# Substitutions in a nanobody modelled against SACOL2570

The starting design was a 121-residue nanobody (VHH) directed at SACOL2570, a putative bacterial acetyltransferase. Every structure and outcome described here was predicted by computation, and none was measured. Residues are numbered sequentially along each chain, without an antibody numbering scheme.

Target sequence: MATINHMEDPEKRAGMIFQPIHIEKNVWLGANVTVLPGVTIGEGSIIAAGAVVTKDVPANMVAAGVPAKVIRKVKKDTEKGEI

Starting nanobody: QVQLQESGGGLVQAGGSLRLSCAASGTLGSINIMGWYRQAPGKEREFVAAITDDGGTNYADSVKGRFTISRDNAKNTVYLQMNSLKPEDTAVYYCAVDDLDVRRGELRNYWGQGTQVTVSS

Folding the sequences together gives this model.
């Protein structure tokens, strides 16, 4: 359903009302995560259980909550030891 | 396996304060998210607050400015300081942990049994 886009159509093609969800590789999703249409969750990100993702999540981020908020970066392998 | 034990709930008058604790037994990975959720009678469980292993936080709008989440990584314990409590904060409060299991390649989710918070007017 794409009724939300009518106000944005004056200068856009009407056929652009569907917005897919893109979940890139190595994304970790907790249980019962909701992702809204048009959102991209970047590679390597972790989404906590029960989160509602309403905006793009950049690569290698941890997001949690409703609405989900990025709350830290995912540590790289070289940083797993907490240097 | 991780087991969670909440404590600190109880009865308090409106405007009062409570501090909830949740101790995780077992080993957590280096990347984990601890959080608090609550469920009032007849309502769905709702997000309250979350904190990551390095201290990043998020709060539900309804509790911002009144509740503070914190953690003690040496004790694997998360806390929720609840100030300026209102009757609408009455709920069972649940501790939850999302722990990244790198060996299995999965994010594991654990829940506590819940602790009752009742705020009287």
């Amino acid at each position: 359903m794409a009724t939300i886009n009518h106000m944005e159509d004056p200068e856009k093609r009407a056929g652009m009302i569907f917005q897919p969800i893109h979940i890139e590789k190595n994304v970790w999703l907790g249980a019962n995560v909701t992702v809204l249409p048009g959102v991209t969750i970047g590679e390597g990100s972790i989404i906590a259980a029960g989160a509602v993702v309403t905006k793009d999540v950049p690569a290698n981020m941890v997001a949690a909550g409703v609405p989900a908020k990025v709350i830290r970066k995912v540590k790289k392998d070289t940083e797993k030891g907490e240097i | 396996q991780v087991q969670l034990q909440e404590s600190g709930g109880g009865l308090v008058q409106a405007g009062g304060s409570l501090r909830l604790s949740c101790a995780a037994s077992g080993t957590l990975g280096s990347i984990n998210i601890m959080g608090w959720y609550r469920q009032a009678p007849g309502k769905e469980r709702e997000f309250v607050a979350a904190i990551t292993d390095d201290g990043g936080t998020n709060y539900a709008d309804s509790v911002k400015g009144r509740f503070t989440i914190s953690r003690d990584n040496a004790k694997n314990t998360v806390y929720l300081q609840m100030n300026s409590l209102k009757p609408e904060d009455t709920a069972v409060y649940y501790c939850a942990v999302d722990d990244l299991d790198v060996r299995r390649g999965e994010l594991r989710n654990y829940w506590g049994q819940g602790t009752q918070v009742t705020v009287s007017s």

In CDR1, I31 packed on target I46, and I33 on target A48 and V62. In CDR2, T52 lay against target I71 and R72, while D53 and D54 formed salt bridges with that arginine. Nanobody N58 hydrogen-bonded to the backbone of target A64 and P67 and rested on K69.

Framework Y37 and CDR3 residue D98 both hydrogen-bonded to the backbone of target A49, and framework F47 covered target G65 and V66. Elsewhere in CDR3, L100 and L107 met target W28, and N109 met target A49. Each mutant was built on, and compared with, the best design so far, termed the template.

## D54R+L100I

D54R+L100I was strongly disfavored by the calculation, and no reliable binding mode emerged. Nanobody D54 had paired with target R72, and L100 had packed on target W28. An arginine at 54 would bring like charges together, a plausible cause, although the altered branching at 100 may also have mattered.

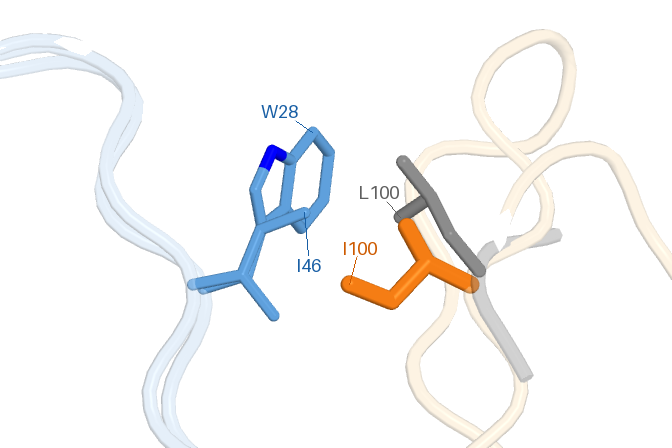
L100I overlaid on the template's pose near target W28 and I46, with the old side chain gray, the new one orange and target residues blue. In every panel, a dashed line is a polar contact in that particular model; a bond that most other predictions lack is treated as absent in the text.

## I31D+E106I

I31D+E106I was predicted to impair binding. The complex could not be placed with confidence. Aspartate would put a charge where nanobody I31 had lain against the hydrophobic target I46, whereas E106 in CDR3 had only grazed target W28. That casts suspicion on I31D, though neither substitution was tested alone.

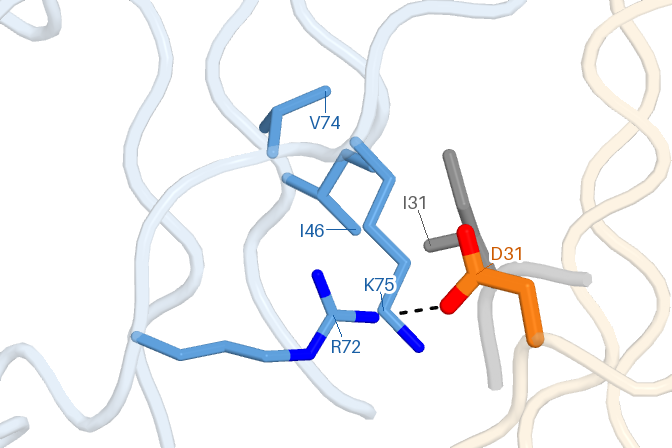
I31D with target I46, R72, V74 and K75.

## G105L

The calculation disfavored G105L. This CDR3 glycine had scarcely touched target W28, so its contacts do not explain why the mutant lacked a dependable pose. A bulky hydrophobic side chain may suit this part of the loop poorly.

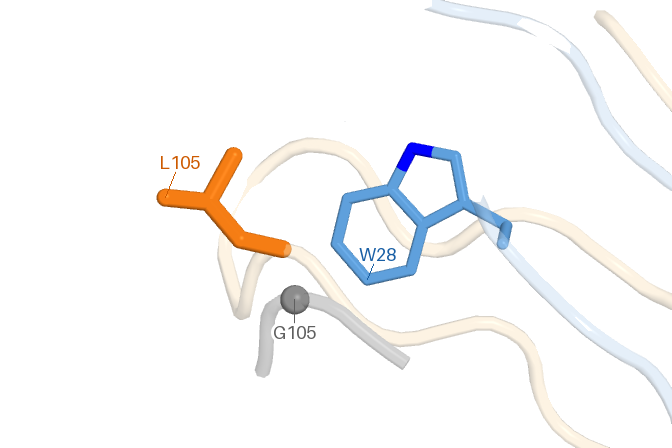
G105L beside target W28.

## D98E

D98E was predicted to be highly damaging. Nanobody D98 had nestled against target A48 and A49 while bonding to the A49 backbone, and with glutamate the pose became uncertain. Since the charge was unchanged, the extra methylene probably pushed the carboxylate beyond its hydrogen-bonding position.

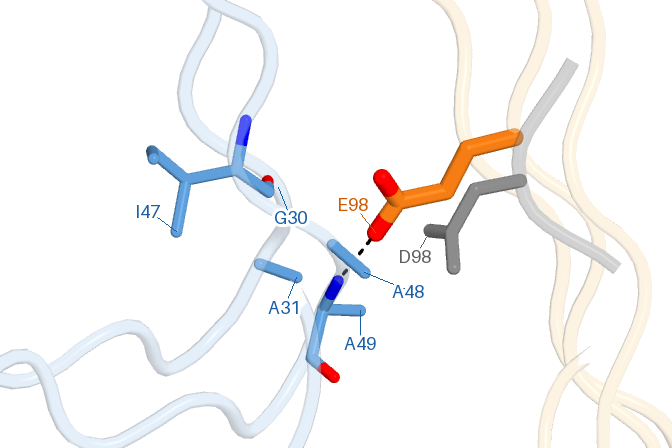
D98E with target G30, A31, I47, A48 and A49.

## N58S+D98H

N58S+D98H was also predicted to impair binding severely. Both original nanobody residues had bonded to target backbone, N58 at A64 and P67 and D98 at A49, and no convincing complex remained. Serine may have been too short, histidine too bulky, or both.

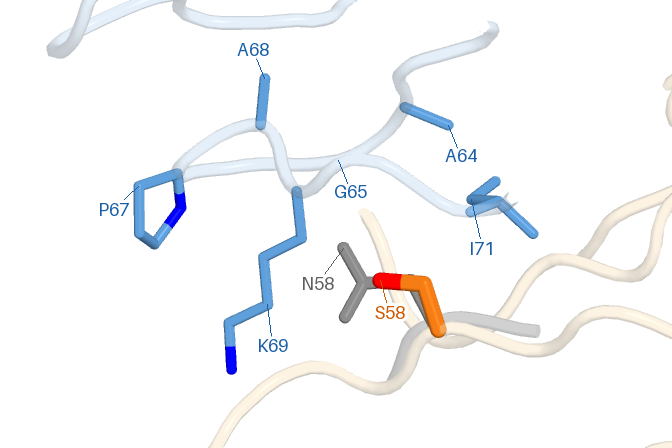
N58S with target A64, G65, P67, A68, K69 and I71.

## I31L+G105D

I31L+G105D was favored by the calculation and became the template. Where isoleucine had packed only on target I46, leucine also reached target V62 and R72. Nanobody D105, like the glycine before it, merely brushed target W28. Better hydrophobic packing at 31 was the visible change, but the gain belongs to the pair.

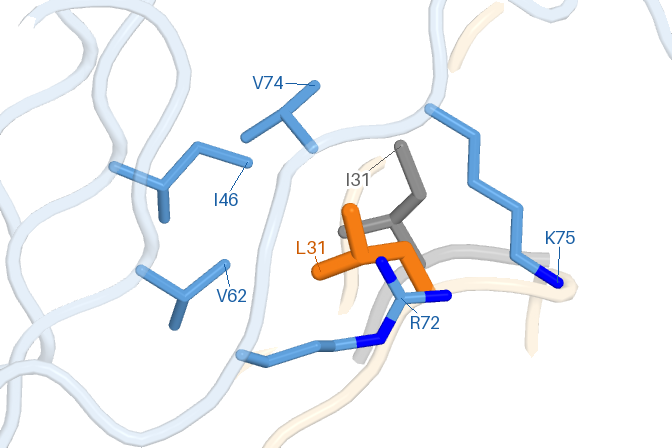
I31L with target I46, V62, R72, V74 and K75.

## D54E+T57I

D54E+T57I was predicted to improve binding and was carried forward. Nanobody E54 kept the salt bridge to target R72 and added one to K75, presumably through its longer reach. Position 57 in CDR2 stayed peripheral: threonine had skimmed target K69 and I71, and isoleucine skimmed only I71. The contacts point to the glutamate without isolating its effect.

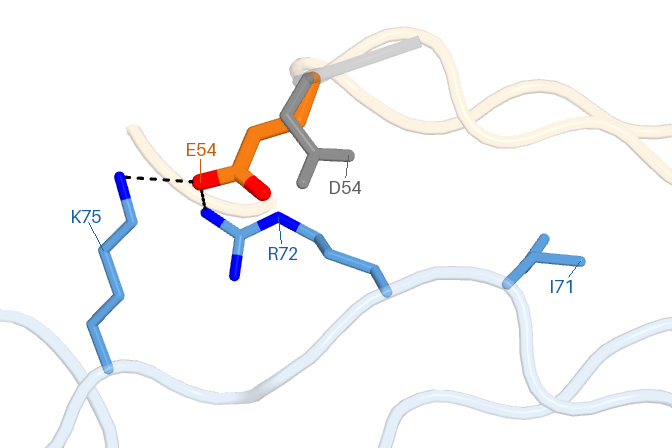
D54E with target I71, R72 and K75.

## E54S+I57A

The calculation disfavored E54S+I57A. Nanobody S54 still packed on target R72 but, being neutral, formed no salt bridge with it or with K75. Alanine at 57 made only glancing contact with target K69 and I71. The lost charge pairing was the likelier cause, and new packing of nanobody L31 on target V74 did not compensate.

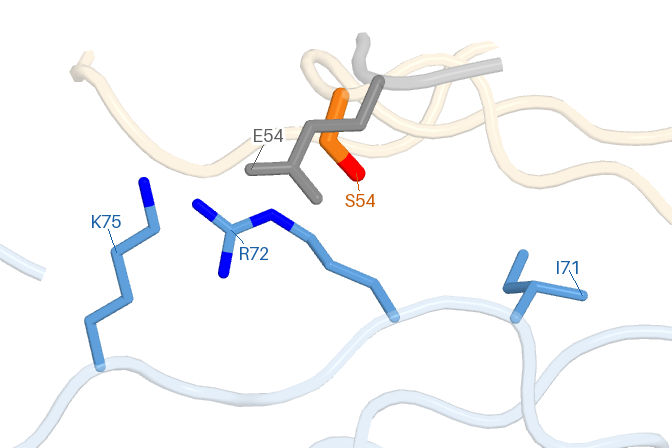
E54S with target I71, R72 and K75.

## D53Q+L107M

A large loss of binding was predicted for D53Q+L107M, which yielded no trustworthy pose. Glutamine removed the charge with which nanobody D53 had engaged target R72. Methionine put a more flexible chain in place of the leucine packed on target W28 and I46. Either substitution could have been responsible.

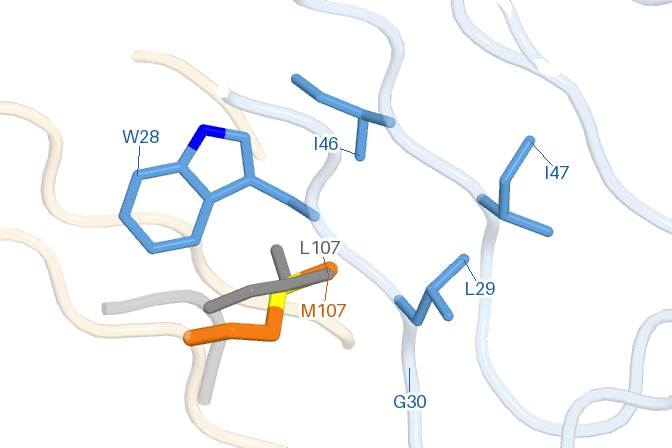
L107M with target W28, L29, G30, I46 and I47.

## S30I+N58D

S30I+N58D was strongly disfavored. In CDR1, S30 had lightly touched target R72, and isoleucine found no stable partner. Nanobody D58 gained a salt bridge with target K69 but lost the backbone bonds to A64 and P67, plausibly because aspartate lacks asparagine's hydrogen-bond donor. Packing of nanobody F47 on target V66, and of D53 on target R72, also disappeared.

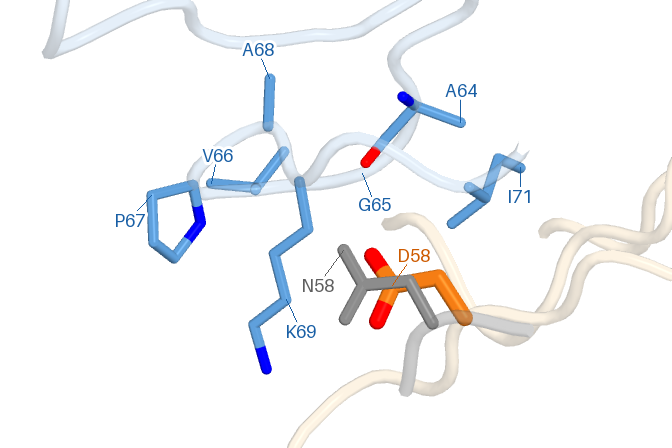
N58D with target A64 to K69 and I71.

## E54D+L100M

E54D+L100M was predicted to be very damaging. Returning to aspartate at 54 preserved the salt bridge to target R72 but gave up that to K75. Nanobody M100 kept the contact with target W28 and extended to I46, while L31 picked up target V74. The shorter acid may have contributed, but the contacts do not account for so large a decline.

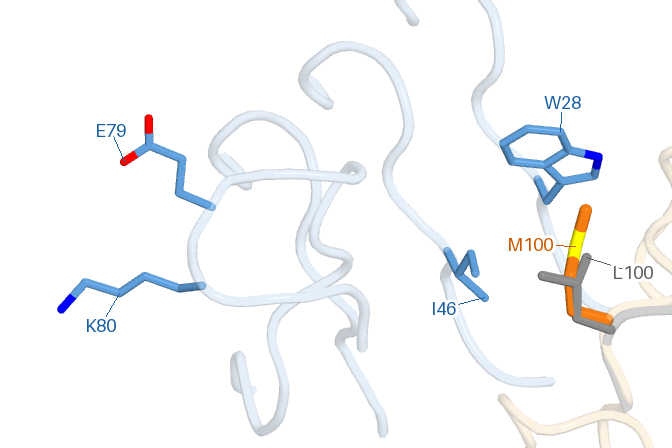
L100M with target W28, I46, E79 and K80.

## T52E

The calculation strongly disfavored T52E. Threonine had fitted against target I71 and R72, whereas glutamate left the binding mode unresolved. Despite the neighboring positive charge, the site may have had too little room for a longer side chain.

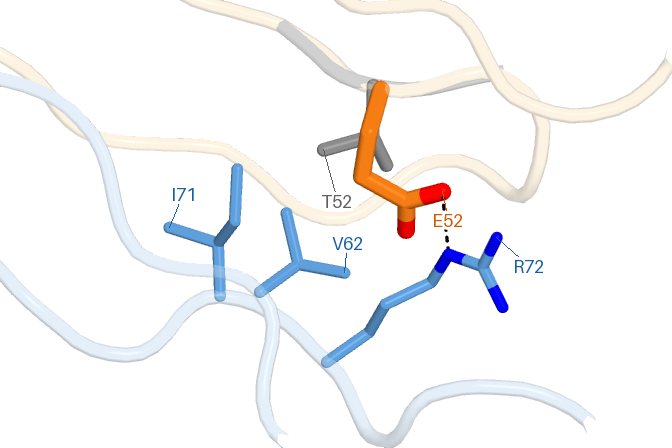
T52E with target V62, I71 and R72.

## S30Y+L107Y

S30Y+L107Y was predicted to impair binding greatly. Nanobody Y30 only brushed target R72 and E82. At 107, tyrosine kept target W28 but exchanged I46 for G30, while nanobody L100 gained target I46 and L31 gained target V74. The larger ring may have disturbed the hydrophobic packing, although its effect was not separated from that of S30Y.

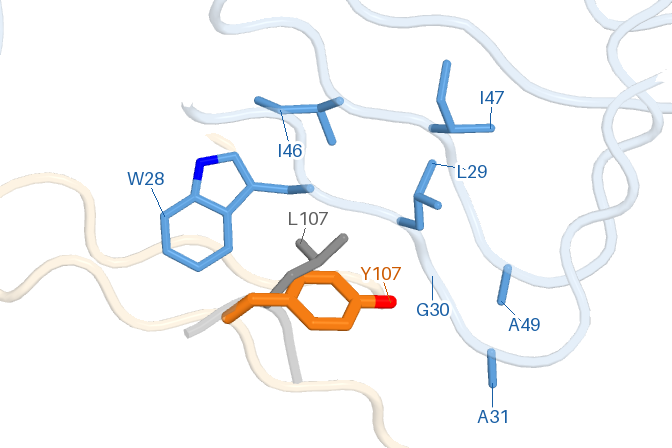
L107Y with target W28 to A31, I46, I47 and A49.

## S30G

S30G was predicted to be tolerated, with essentially no change, and the template was retained. Glycine made the same marginal contact with target R72 as serine, suggesting that the hydroxyl had contributed little.

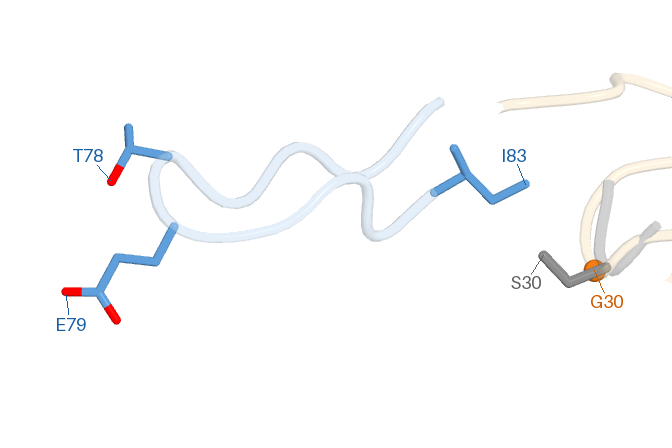
S30G with target T78, E79 and I83.

## N58Y+N109A

N58Y+N109A was heavily disfavored by the calculation and gave no credible pose. Tyrosine replaced the amide that had bonded to the backbone of target A64 and P67. Because nanobody N109 hardly touched target A49 in this template, position 58 was the more probable, though unproven, source of the loss.

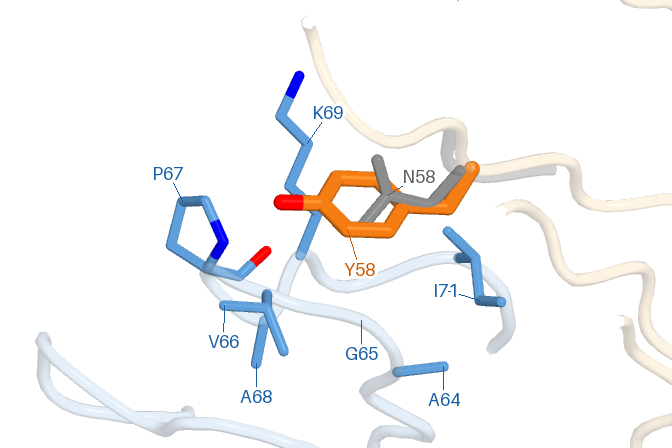
N58Y overlaid on the template's pose near target A64 to K69 and I71.

## S30R

S30R was predicted to be advantageous and became the template. In place of serine's faint contact with target R72, arginine formed a salt bridge with target E82. Its length and positive charge probably let this peripheral position engage the acidic residue near the end of the target chain.

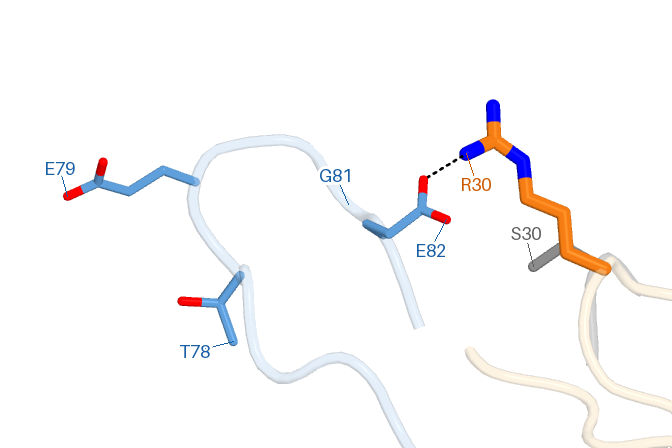
S30R with target T78, E79, G81 and E82.

## T52L

T52L was predicted to be severely damaging and was not kept. The packing of threonine on target I71 and R72 gave way to an uncertain pose. With both leucine and glutamate disfavored, the position appeared to need threonine's compact shape, or perhaps its hydroxyl.

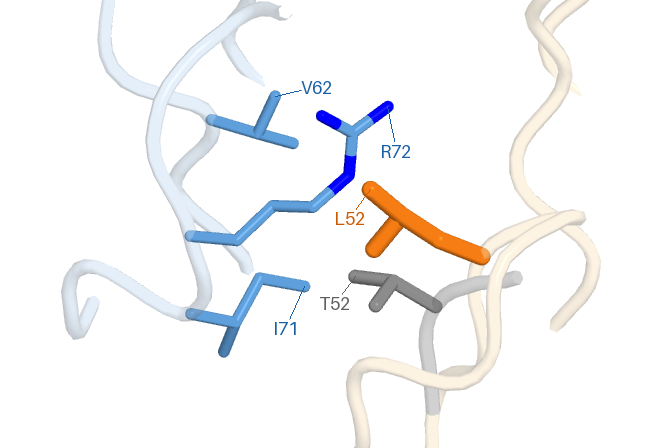
T52L with target V62, I71 and R72.

## The final design and the target's preferences

The best design carried S30R+I31L+D54E+T57I+G105D. It was predicted to bind far better than the starting nanobody, through a confidently modelled interface. In this model, nanobody D105 hydrogen-bonded to target W28, and L31 and L100 also packed on target I83.

Final nanobody: QVQLQESGGGLVQAGGSLRLSCAASGTLGRLNIMGWYRQAPGKEREFVAAITDEGGINYADSVKGRFTISRDNAKNTVYLQMNSLKPEDTAVYYCAVDDLDVRRDELRNYWGQGTQVTVSS

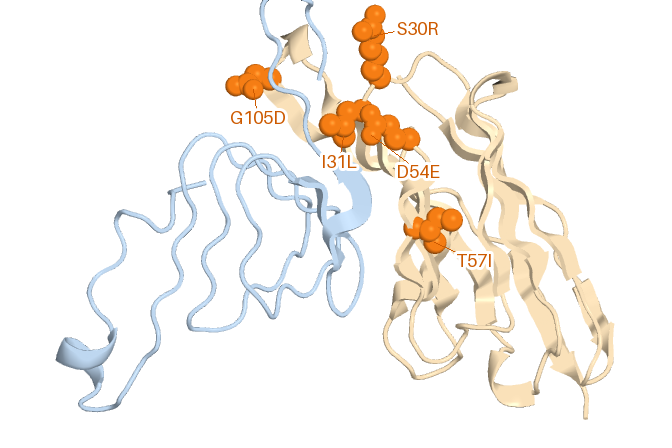
The final complex, with the target pale blue, the nanobody pale orange and side chains that differ from the start as orange spheres.

The predictions favored closely fitting polar side chains against the target backbone: nanobody N58 at target A64 and P67, and D98, alongside Y37, at target A49. They also favored a small threonine at 52 against target I71 and R72. Complementary charges lay nearby, with nanobody D53 and E54 facing target R72, E54 reaching target K75, and R30 meeting target E82. Leucines at 31, 100 and 107 suited the hydrophobic surface formed by target W28, I46, V62 and I83, accompanied by the unvaried nanobody I33 and F47.

The clearest substitutions to avoid, each disfavored on its own, were larger side chains at 52, a longer acid at 98 and leucine at 105. Evidence from paired substitutions also argued against replacing N58, removing the acids at 53 or 54, placing a charge at 31, or exchanging the leucines at 100 and 107.